# Reshaping a minibinder for a Chitinophaga sigma factor

The surface this binder covers is largely helical, with hydrophobic side chains lying among charged ones. It belongs to an ECF-subfamily RNA polymerase sigma-70 factor from Chitinophaga, and the binder is a helical protein of 83 residues. All structures and outcomes here are computed, and none has been measured.

Target sequence: MHVDEYNEKELLRLVAEGDETAYRQLFHLHWNNVYTVALVLTKSVPLAEDMVQDVFLKVWQKRDQFGHVERFEDYLFMMARNHIFTELKKKAKDETFKKGIIDYFESSGNHADITLLTKETQEQINLAIRQLTPQQELVYRLSRDQGLSHEEIAQQLNISRNTVRNHIVQSLKVIRDYLKDNTSGAVLVWALLKIFFQHH

Starting binder: SSEIDELLEEANELQMQLIDAIIDLIEDPNDENRSEVREILGQIAELLDQIEPSIHSLTDEQRRKYFATLFVLIQIEYKLKDV

Folding the sequences together gives this model.
């Protein structure tokens, strides 16, 4: 839920100042997101619960860095991912699974989307983007390159928010149709996420 | 190995369905469309659970598909929770 964005910045400021009540609220708002990631990766409720506690302890310990955090959810996702992968590497007995985690983490640290895309697949995605109308491409550029919300795009282009959403939906359909016969489902989902959800 | 390939292909087909469900959710954000996305994610997760016991015998291609699919589940949960 984005209804708390205003409250989130104040909450982060209070946590950075050492406010434990604000920290407990931050935990309650976000613990389930960390738990879900941990549960998917560990497949163990006890381990996932332990990892949630460890991640939020680290959040508290690094609270003085919050002045530079623009989106806490993105910060938390990266911190949780890094912590959970580190713990899985330490505890893995299965060398094939451990190697899969290492390959995923090292390829997907700050470059996660690169490991899913071959040079050929990246070119197909680029060609699919070229199938967009000029207005659809403009909406794409404003969203991805400038980080504008749908409402900000609507205001800048002097069109309705509904028109922006329609451009996005049509863009996704064009890209889906262009790629569907030549690209795996996982790569298609990745392309959609990369193209239209980079700033949420 | 043939059984693993069939599970991975089934997961691929579910990801194609997931694409359509995500587009529907973006077009019309409502509880029914959110539930459809979550249901498909659950089915993909179940297929990955069936592959996991064989993780150390996967070929490089099977391993790549498995982890690509797993990452899709993680990223969708994170990116679409507020849509």
């Amino acid at each position: 839920m984005h209804v708390d964005e205003y409250n989130e910045k104040e909450l982060l400021r209070l946590v950075a100042e050492g406010d434990e009540t604000a920290y407990r609220q931050l935990f309650h708002l976000h613990w389930n997101n960390v738990y879900t990631v941990a549960l998917v990766l560990t497949k163990s409720v006890p381990l996932a619960e332990d990892m949630v506690q460890d991640v939020f302890l680290k959040v508290w310990q690094k609270r003085d860095q919050f002045g530079h955090v623009e989106r806490f959810e993105d910060y938390l996702f990266m911190m949780a991912r890094n912590h959970i992968f580190t713990e899985l590497k330490k505890k893995a007995k299965d060398e094939t699974f451990k190697k899969g985690i290492i390959d995923y983490f090292e390829s997907s640290g700050n470059h996660a989307d690169i490991t899913l895309l071959t040079k050929e697949t990246q070119e197909q995605i680029n060609l699919a983007i070229r199938q967009l109308t000029p207005q659809q491409e403009l909406v794409y550029r404003l969203s991805r390159d400038q980080g504008l919300s749908h409402e900000e795009i609507a205001q800048q282009l002097n069109i309705s928010r509904n028109t922006v959403r329609n451009h996005i939906v049509q863009s996704l359909k064009v890209i889906r149709d262009y790629l569907k016969d030549n690209t795996s489902g996982a790569v298609l989902v990745w392309a959609l996420l990369k193209i239209f959800f980079q700033h949420h | 190995s043939s059984e693993i390939d069939e599970l991975l292909e089934e997961a691929n087909e579910l990801q194609m369905q997931l694409i359509d469900a995500i587009i529907d959710l973006i077009e019309d954000p409502n509880d029914e469309n959110r539930s459809e996305v979550r249901e498909i994610l659950g089915q993909i997760a179940e297929l990955l659970d069936q592959i996991e016991p064989s993780i150390h015998s996967l070929t490089d291609e099977q391993r790549r598909k498995y982890f690509a699919t797993l990452f899709v589940l993680i990223q969708i949960e994170y990116k679409l929770k507020d849509v």

Each mutant is built on the best design so far and compared with it. Swapped residues are always the binder's, and the residues they touch are the target's.

## Mutant 1

Q: Phe67, in helix 3, rests against target Phe97 and Gly100. Does Phe67→Met reduce predicted binding?

A: No, it holds. The binder shifts and Met67 finds no steady partner, but binder Phe71 gains target Phe105, perhaps compensating.

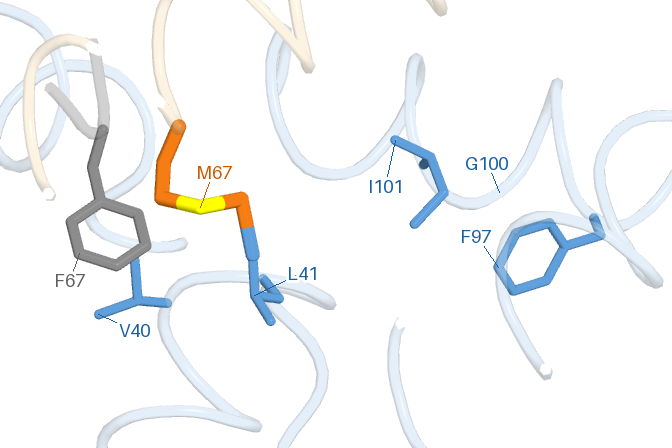
Phe67→Met near target Phe97 and Gly100, with the old side chain gray, the new one orange and target residues blue. Here and below, any dashes link polar atoms that lie close in one sampled model; some don't hold up in repeat predictions, and the text doesn't count them.

## Mutant 2

Q: In helix 1, Ile23 touches target Leu172, Lys173 and Arg176, and Ile26 touches Phe197. In helix 3, Phe71 meets Tyr104. Would Ile23→Arg, Ile26→Val and Phe71→Arg together outcompete the best design so far?

A: No, the mutant is predicted to lose badly, with no reliable placement on the target. Arg23 may be repelled by its positive neighbours, but no single swap can be blamed.

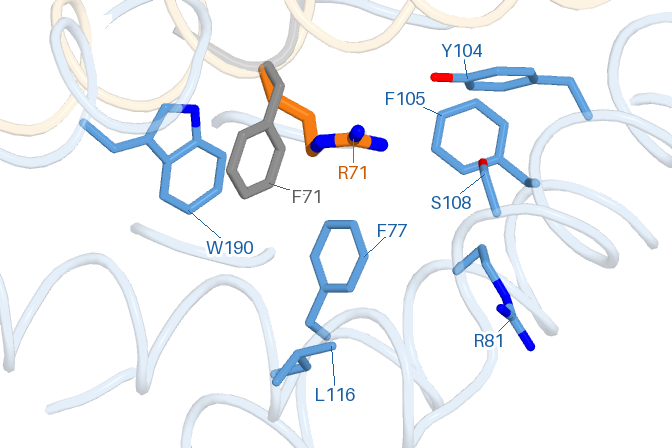
Phe71→Arg near target Arg81, Tyr104 and Trp190.

## Mutant 3

Q: Tyr78, in helix 3, lies against target Glu73 and Phe77 and hydrogen-bonds to the backbone of Glu73 and Asp74. Is Tyr78→Asn predicted to be an improvement?

A: No, it is roughly equal. The binder moves and Asn78 has no lasting contact, suggesting that the tyrosine's bonds are dispensable.

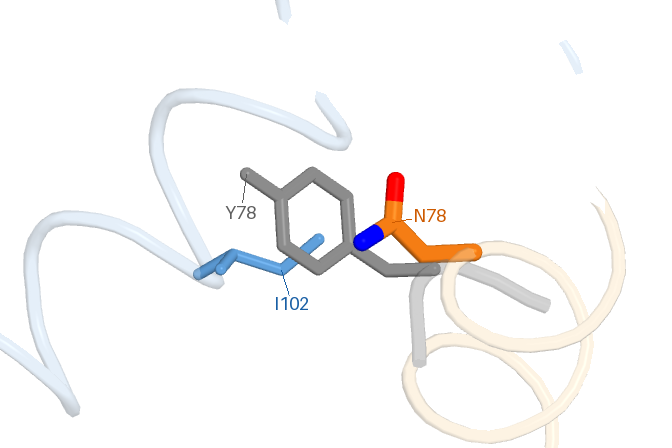
Tyr78→Asn near target Ile102, with the old binder laid onto the new pose.

## Mutant 4

Q: Ile23 sits against target Leu172, Lys173 and Arg176. Does Ile23→Asp reduce predicted binding?

A: Yes, sharply, and no convincing complex emerges. Despite the positive charges nearby, this spot probably needs a hydrophobic group against the leucine and the carbon stems of lysine and arginine.

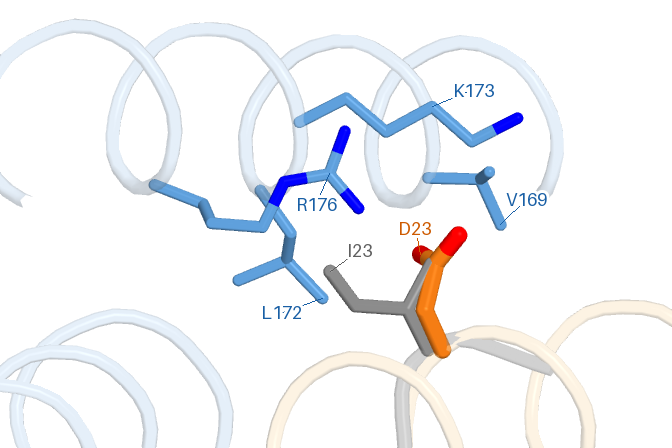
Ile23→Asp, laid onto the earlier pose, near target Leu172, Lys173 and Arg176.

## Mutant 5

Q: Ile74, in helix 3, touches target Val37, Val40, Leu41 and Phe77. Would Ile74→Leu outcompete the best design so far?

A: Probably not; they look evenly matched in prediction. Leu74 keeps only the valines, which may be enough on this greasy patch.

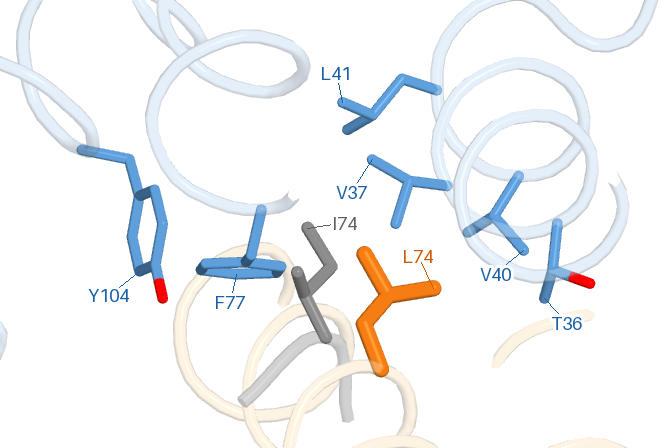
Ile74→Leu near target Val37, Val40, Leu41 and Phe77.

## Mutant 6

Q: At that same hydrophobic patch, is Ile74→Met predicted to be an improvement?

A: No, it is about level. Met74 gives up target Val40 but reaches Arg81 and Phe85, so the patch seems to accept different hydrophobic shapes.

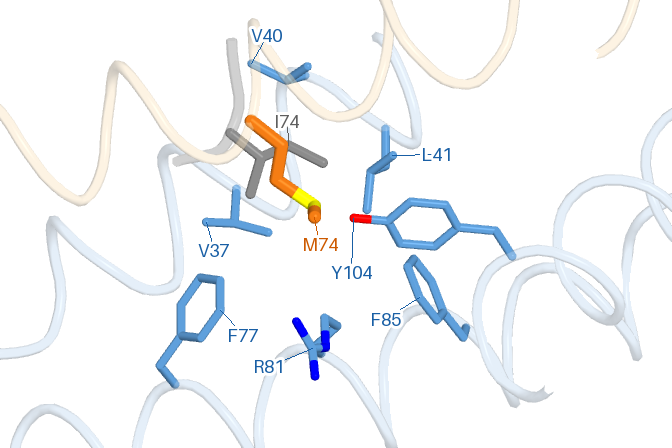
Ile74→Met near target Val37, Phe77, Arg81 and Phe85.

## Mutant 7

Q: Does Ile23→Val, beside target Leu172, Lys173 and Arg176, reduce predicted binding?

A: Yes, it does, and the binder's placement becomes uncertain. Valine is hydrophobic but one carbon smaller, so reach apparently matters here too.

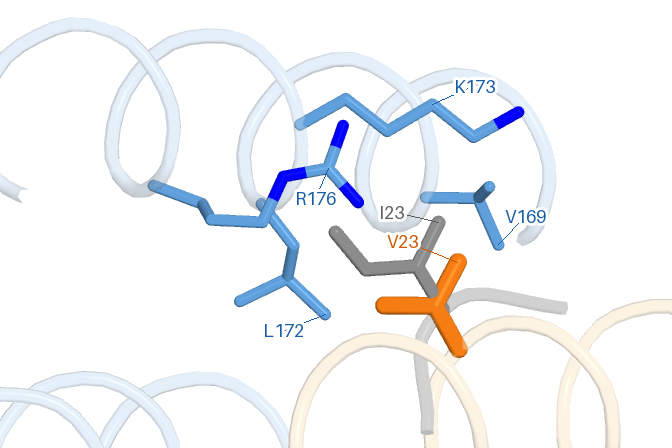
Ile23→Val near target Leu172, Lys173 and Arg176.

## Mutant 8

Q: His56, in a loop, hydrogen-bonds to target Asp94 and Thr96, while Ile23 and Ile74 occupy the patches just described. Would Ile23→Val, His56→Tyr and Ile74→Val together outcompete the best design so far?

A: No, the mutant is predicted to lose, and its position is unresolved. Ile23→Val alone does likewise, so little can be said about the other swaps.

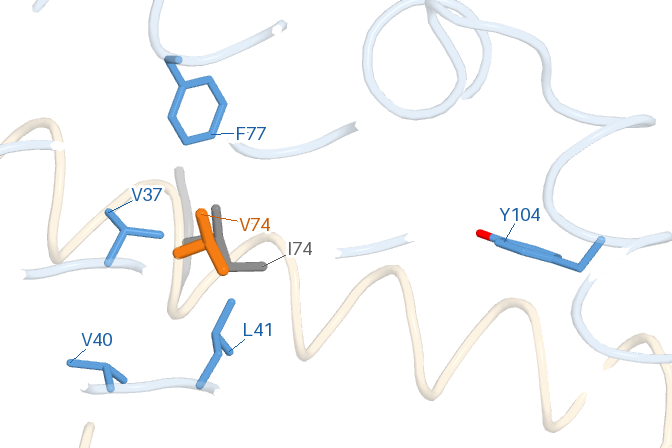
Ile74→Val near target Val37, Val40, Leu41 and Phe77.

## Mutant 9

Q: Lys79, in helix 3, only grazes target Asp74, Leu193, Phe197, Gln198 and His200. Is Lys79→Phe predicted to be an improvement?

A: Yes, and it becomes the best design so far. Phe79 settles against Leu193 and Phe197, probably burying hydrophobic surface that a charged lysine suits poorly.

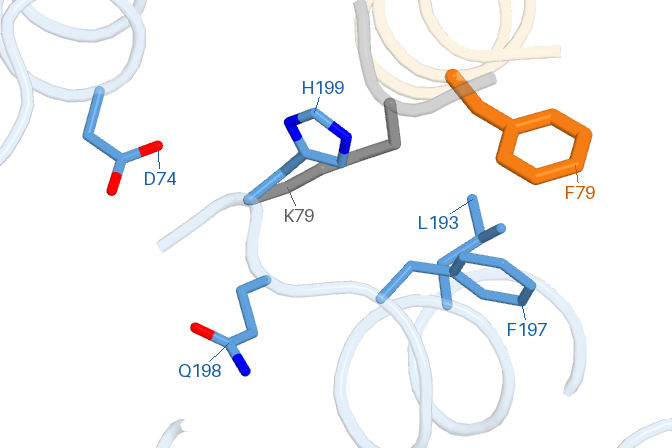
Lys79→Phe near target Leu193 and Phe197.

## Mutant 10

Q: Gln15, in helix 1, lies over target Gly185 and Ala186. Does Gln15→Asn reduce predicted binding?

A: No, it holds steady. The binder shifts and Asn15 keeps both partners, so a shorter amide appears sufficient.

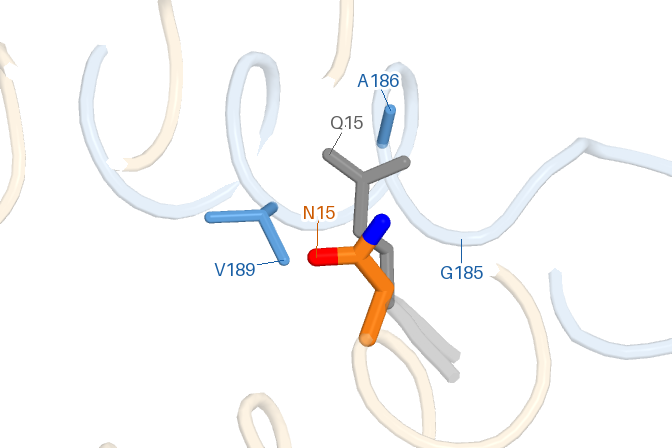
Gln15→Asn near target Gly185 and Ala186.

## Mutant 11

Q: Asn12, in helix 1, hydrogen-bonds to the backbone of target Gly185. Would Asn12→Pro outcompete the best design so far?

A: No, it is predicted to fall far behind. The bond vanishes, and binder Gln15 and Met16 lose target Ala186 and Gly185, respectively. Proline cannot donate a hydrogen bond and probably also distorts the helix.

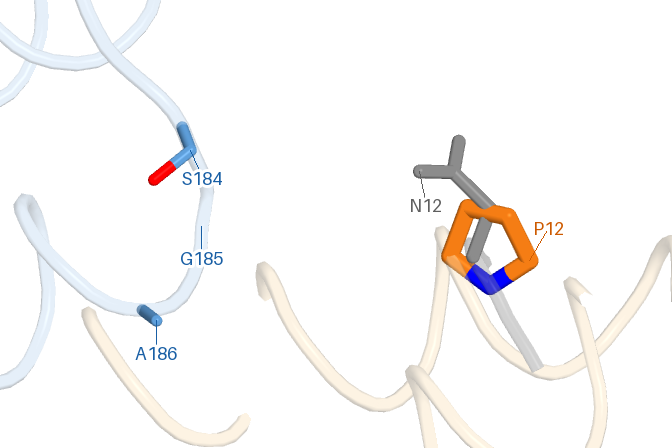
Asn12→Pro near target Ser184, Gly185 and Ala186.

## Mutant 12

Q: Leu18, in helix 1, just brushes target Val189. Is Leu18→Asn predicted to be an improvement?

A: No, the two are roughly equal. The binder moves and Asn18 has no stable partner, but there was probably little to lose.

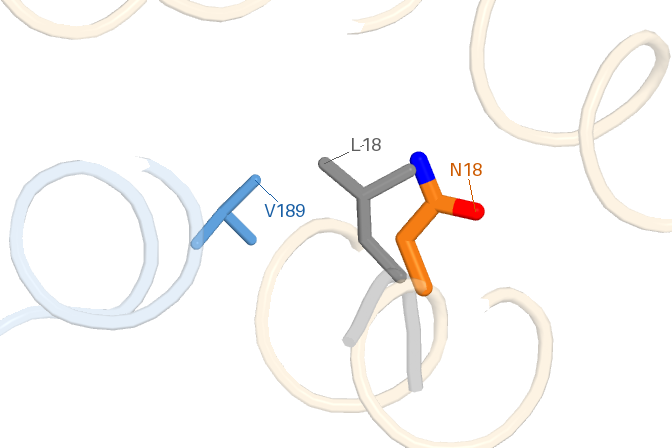
Leu18→Asn near target Val189.

## Mutant 13

Q: Ile76, in helix 3, nestles against target Val189 and Leu193. Does Ile76→Trp reduce predicted binding?

A: Yes, it reduces it. Trp76 keeps only Leu193 and the binder is displaced, suggesting that the ring is too bulky here.

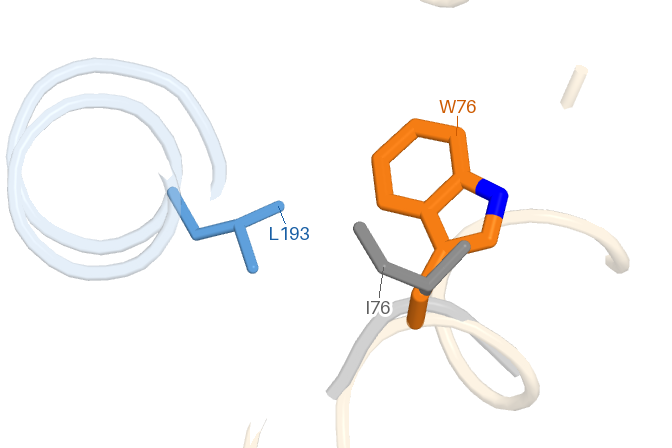
Ile76→Trp near target Leu193, with the old binder laid onto the new pose.

## Mutant 14

Q: Along helix 3, Phe71 now touches target Arg81, Tyr104 and Leu116, Gln75 touches Phe77, and Glu77 touches Val40. Would Phe71→Glu, Gln75→Phe and Glu77→Arg together outcompete the best design so far?

A: Probably not; the prediction is a near tie. Glu71 forms a salt bridge with target Arg81 and a hydrogen bond with Tyr104, Phe75 adds Trp190 and Leu193, and Arg77 adds Thr36. Binder Phe79 loses Leu193, so gains and losses may cancel.

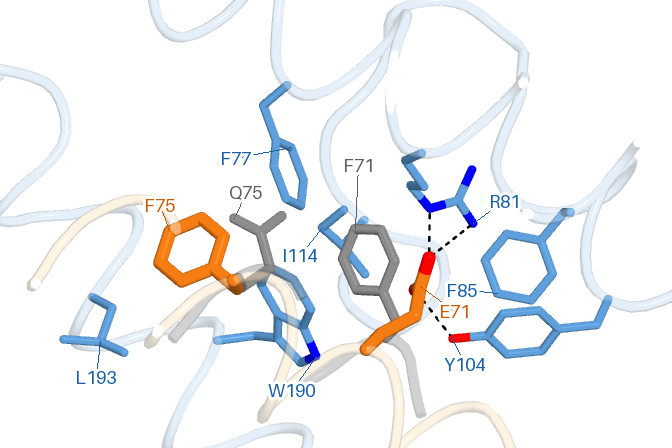
Phe71→Glu and Gln75→Phe near target Arg81, Tyr104, Trp190 and Leu193.

## Mutant 15

Q: Asn12 bonds to target Gly185, Phe67 now meets Phe97, Ile101 and Tyr104, and Lys81, in helix 3, hydrogen-bonds to Thr36. Are Asn12→Glu, Phe67→Met and Lys81→Arg together predicted to be an improvement?

A: No, they come out about even. Glu12 retains the backbone bond, Met67 keeps only Tyr104, and Arg81 skims Asn32 and Thr36. Position 12 evidently need not be asparagine.

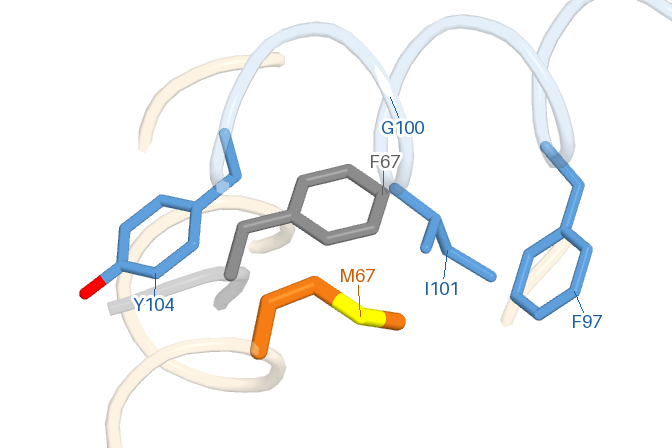
Phe67→Met near target Phe97, Ile101 and Tyr104.

## Mutant 16

Q: Gln75 rests against target Phe77. Does Gln75→Asn reduce predicted binding?

A: No, it holds. Asn75 hydrogen-bonds to target Arg81 and Tyr104 and touches Trp190. Such bonds may only replace those made with water, and binder Ile76 also loses Val189.

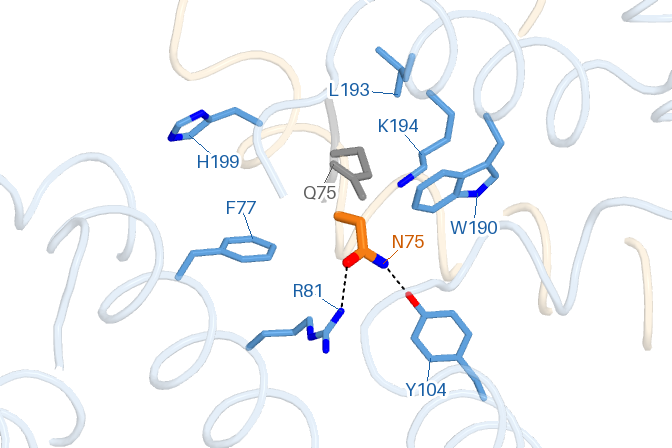
Gln75→Asn near target Arg81, Tyr104 and Trp190.

## Mutant 17

Q: Ile19, in helix 1, contacts target Arg176, Leu188, Val189 and Leu192. Would Ile19→Ala outcompete the best design so far?

A: Yes, it is predicted to, and the swap is kept. Ala19 touches only Leu188, but as the binder shifts, its Met16 gains target Ser184, Leu18 gains Val189, and Asp20 forms a salt bridge with Lys180. The smaller side chain may let the helix seat better.

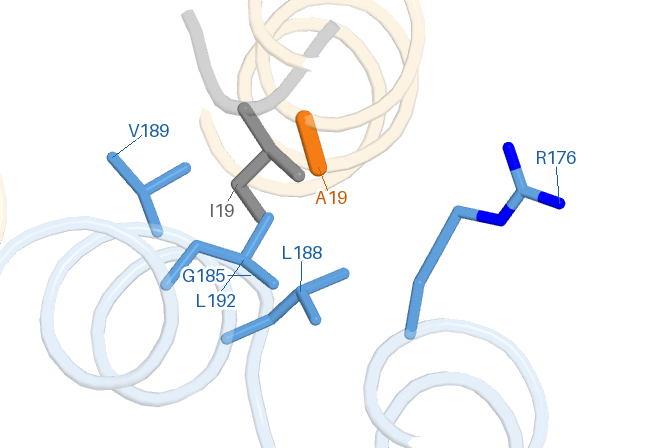
Ile19→Ala near target Leu188, Val189 and Leu192.

## Mutant 18

Q: In helix 3, Phe67 now touches target Val40, Phe97, Gly100, Ile101 and Tyr104, Ile74 touches Thr36, Leu39 and Val40, and Asp82 has no steady partner. Are Phe67→Met, Ile74→Phe and Asp82→Asn together predicted to be an improvement?

A: Yes, and all are carried forward. Met67 keeps only Tyr104, Phe74 covers the same residues as isoleucine, and Asn82 meets Phe197. The binder shifts, bringing its Phe71 onto target Ile114. A larger hydrophobic group at 74 or an uncharged one at 82 could help, but the credit cannot be divided.

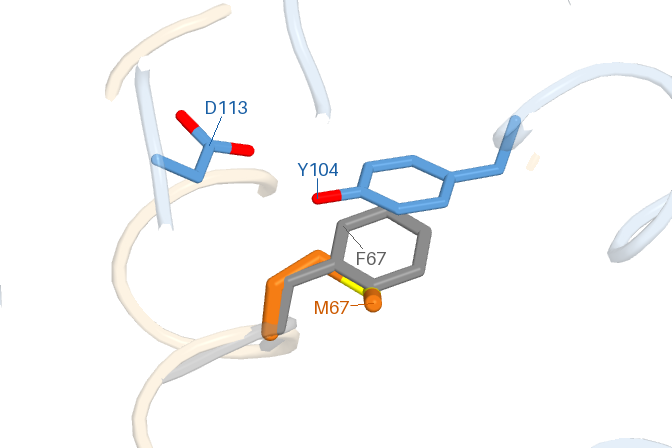
Phe67→Met near target Tyr104 and Asp113, with the old binder laid onto the new pose.

## The final design

Mutant 18 is the best overall, carrying Ile19→Ala, Phe67→Met, Ile74→Phe, Lys79→Phe and Asp82→Asn. It is predicted to bind far better than the start, with a confidently modelled interface.

Final binder: SSEIDELLEEANELQMQLADAIIDLIEDPNDENRSEVREILGQIAELLDQIEPSIHSLTDEQRRKYMATLFVLFQIEYFLKNV

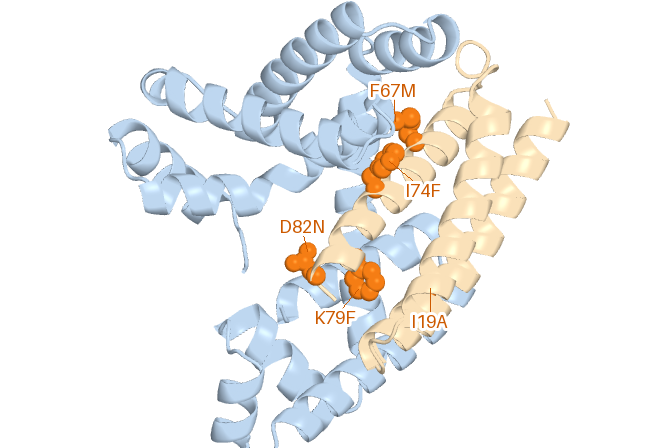
The final complex, with the target pale blue, the binder pale orange and side chains that differ from the start as orange spheres.

## What this target wants

In binder helix 1, the predictions favor isoleucine at 23, against target Leu172, Lys173, Arg176 and Leu192, and a small alanine at 19, against Leu188. Position 12 seems to suit a polar residue that bonds to the backbone of target Gly185. Binder Asp20 and Glu27 make salt bridges with target Arg176, Lys180 and Lys173, though neither is tested by a swap.

In helix 3, they favor hydrophobic side chains sized to their sites: phenylalanine at 79, against target Leu193, Phe196 and Phe197, and isoleucine at 76, against Val189 and Leu193. Position 74, by target Val40, accepts several hydrophobic shapes, and positions 15, 18, 67, 75 and 78 tolerate the swaps tried.

The predictions argue against charging or shortening position 23, placing proline at 12, and crowding 76 with tryptophan. They also favor fit over sheer contact, since new polar bonds can bring no gain while trimming a side chain can help.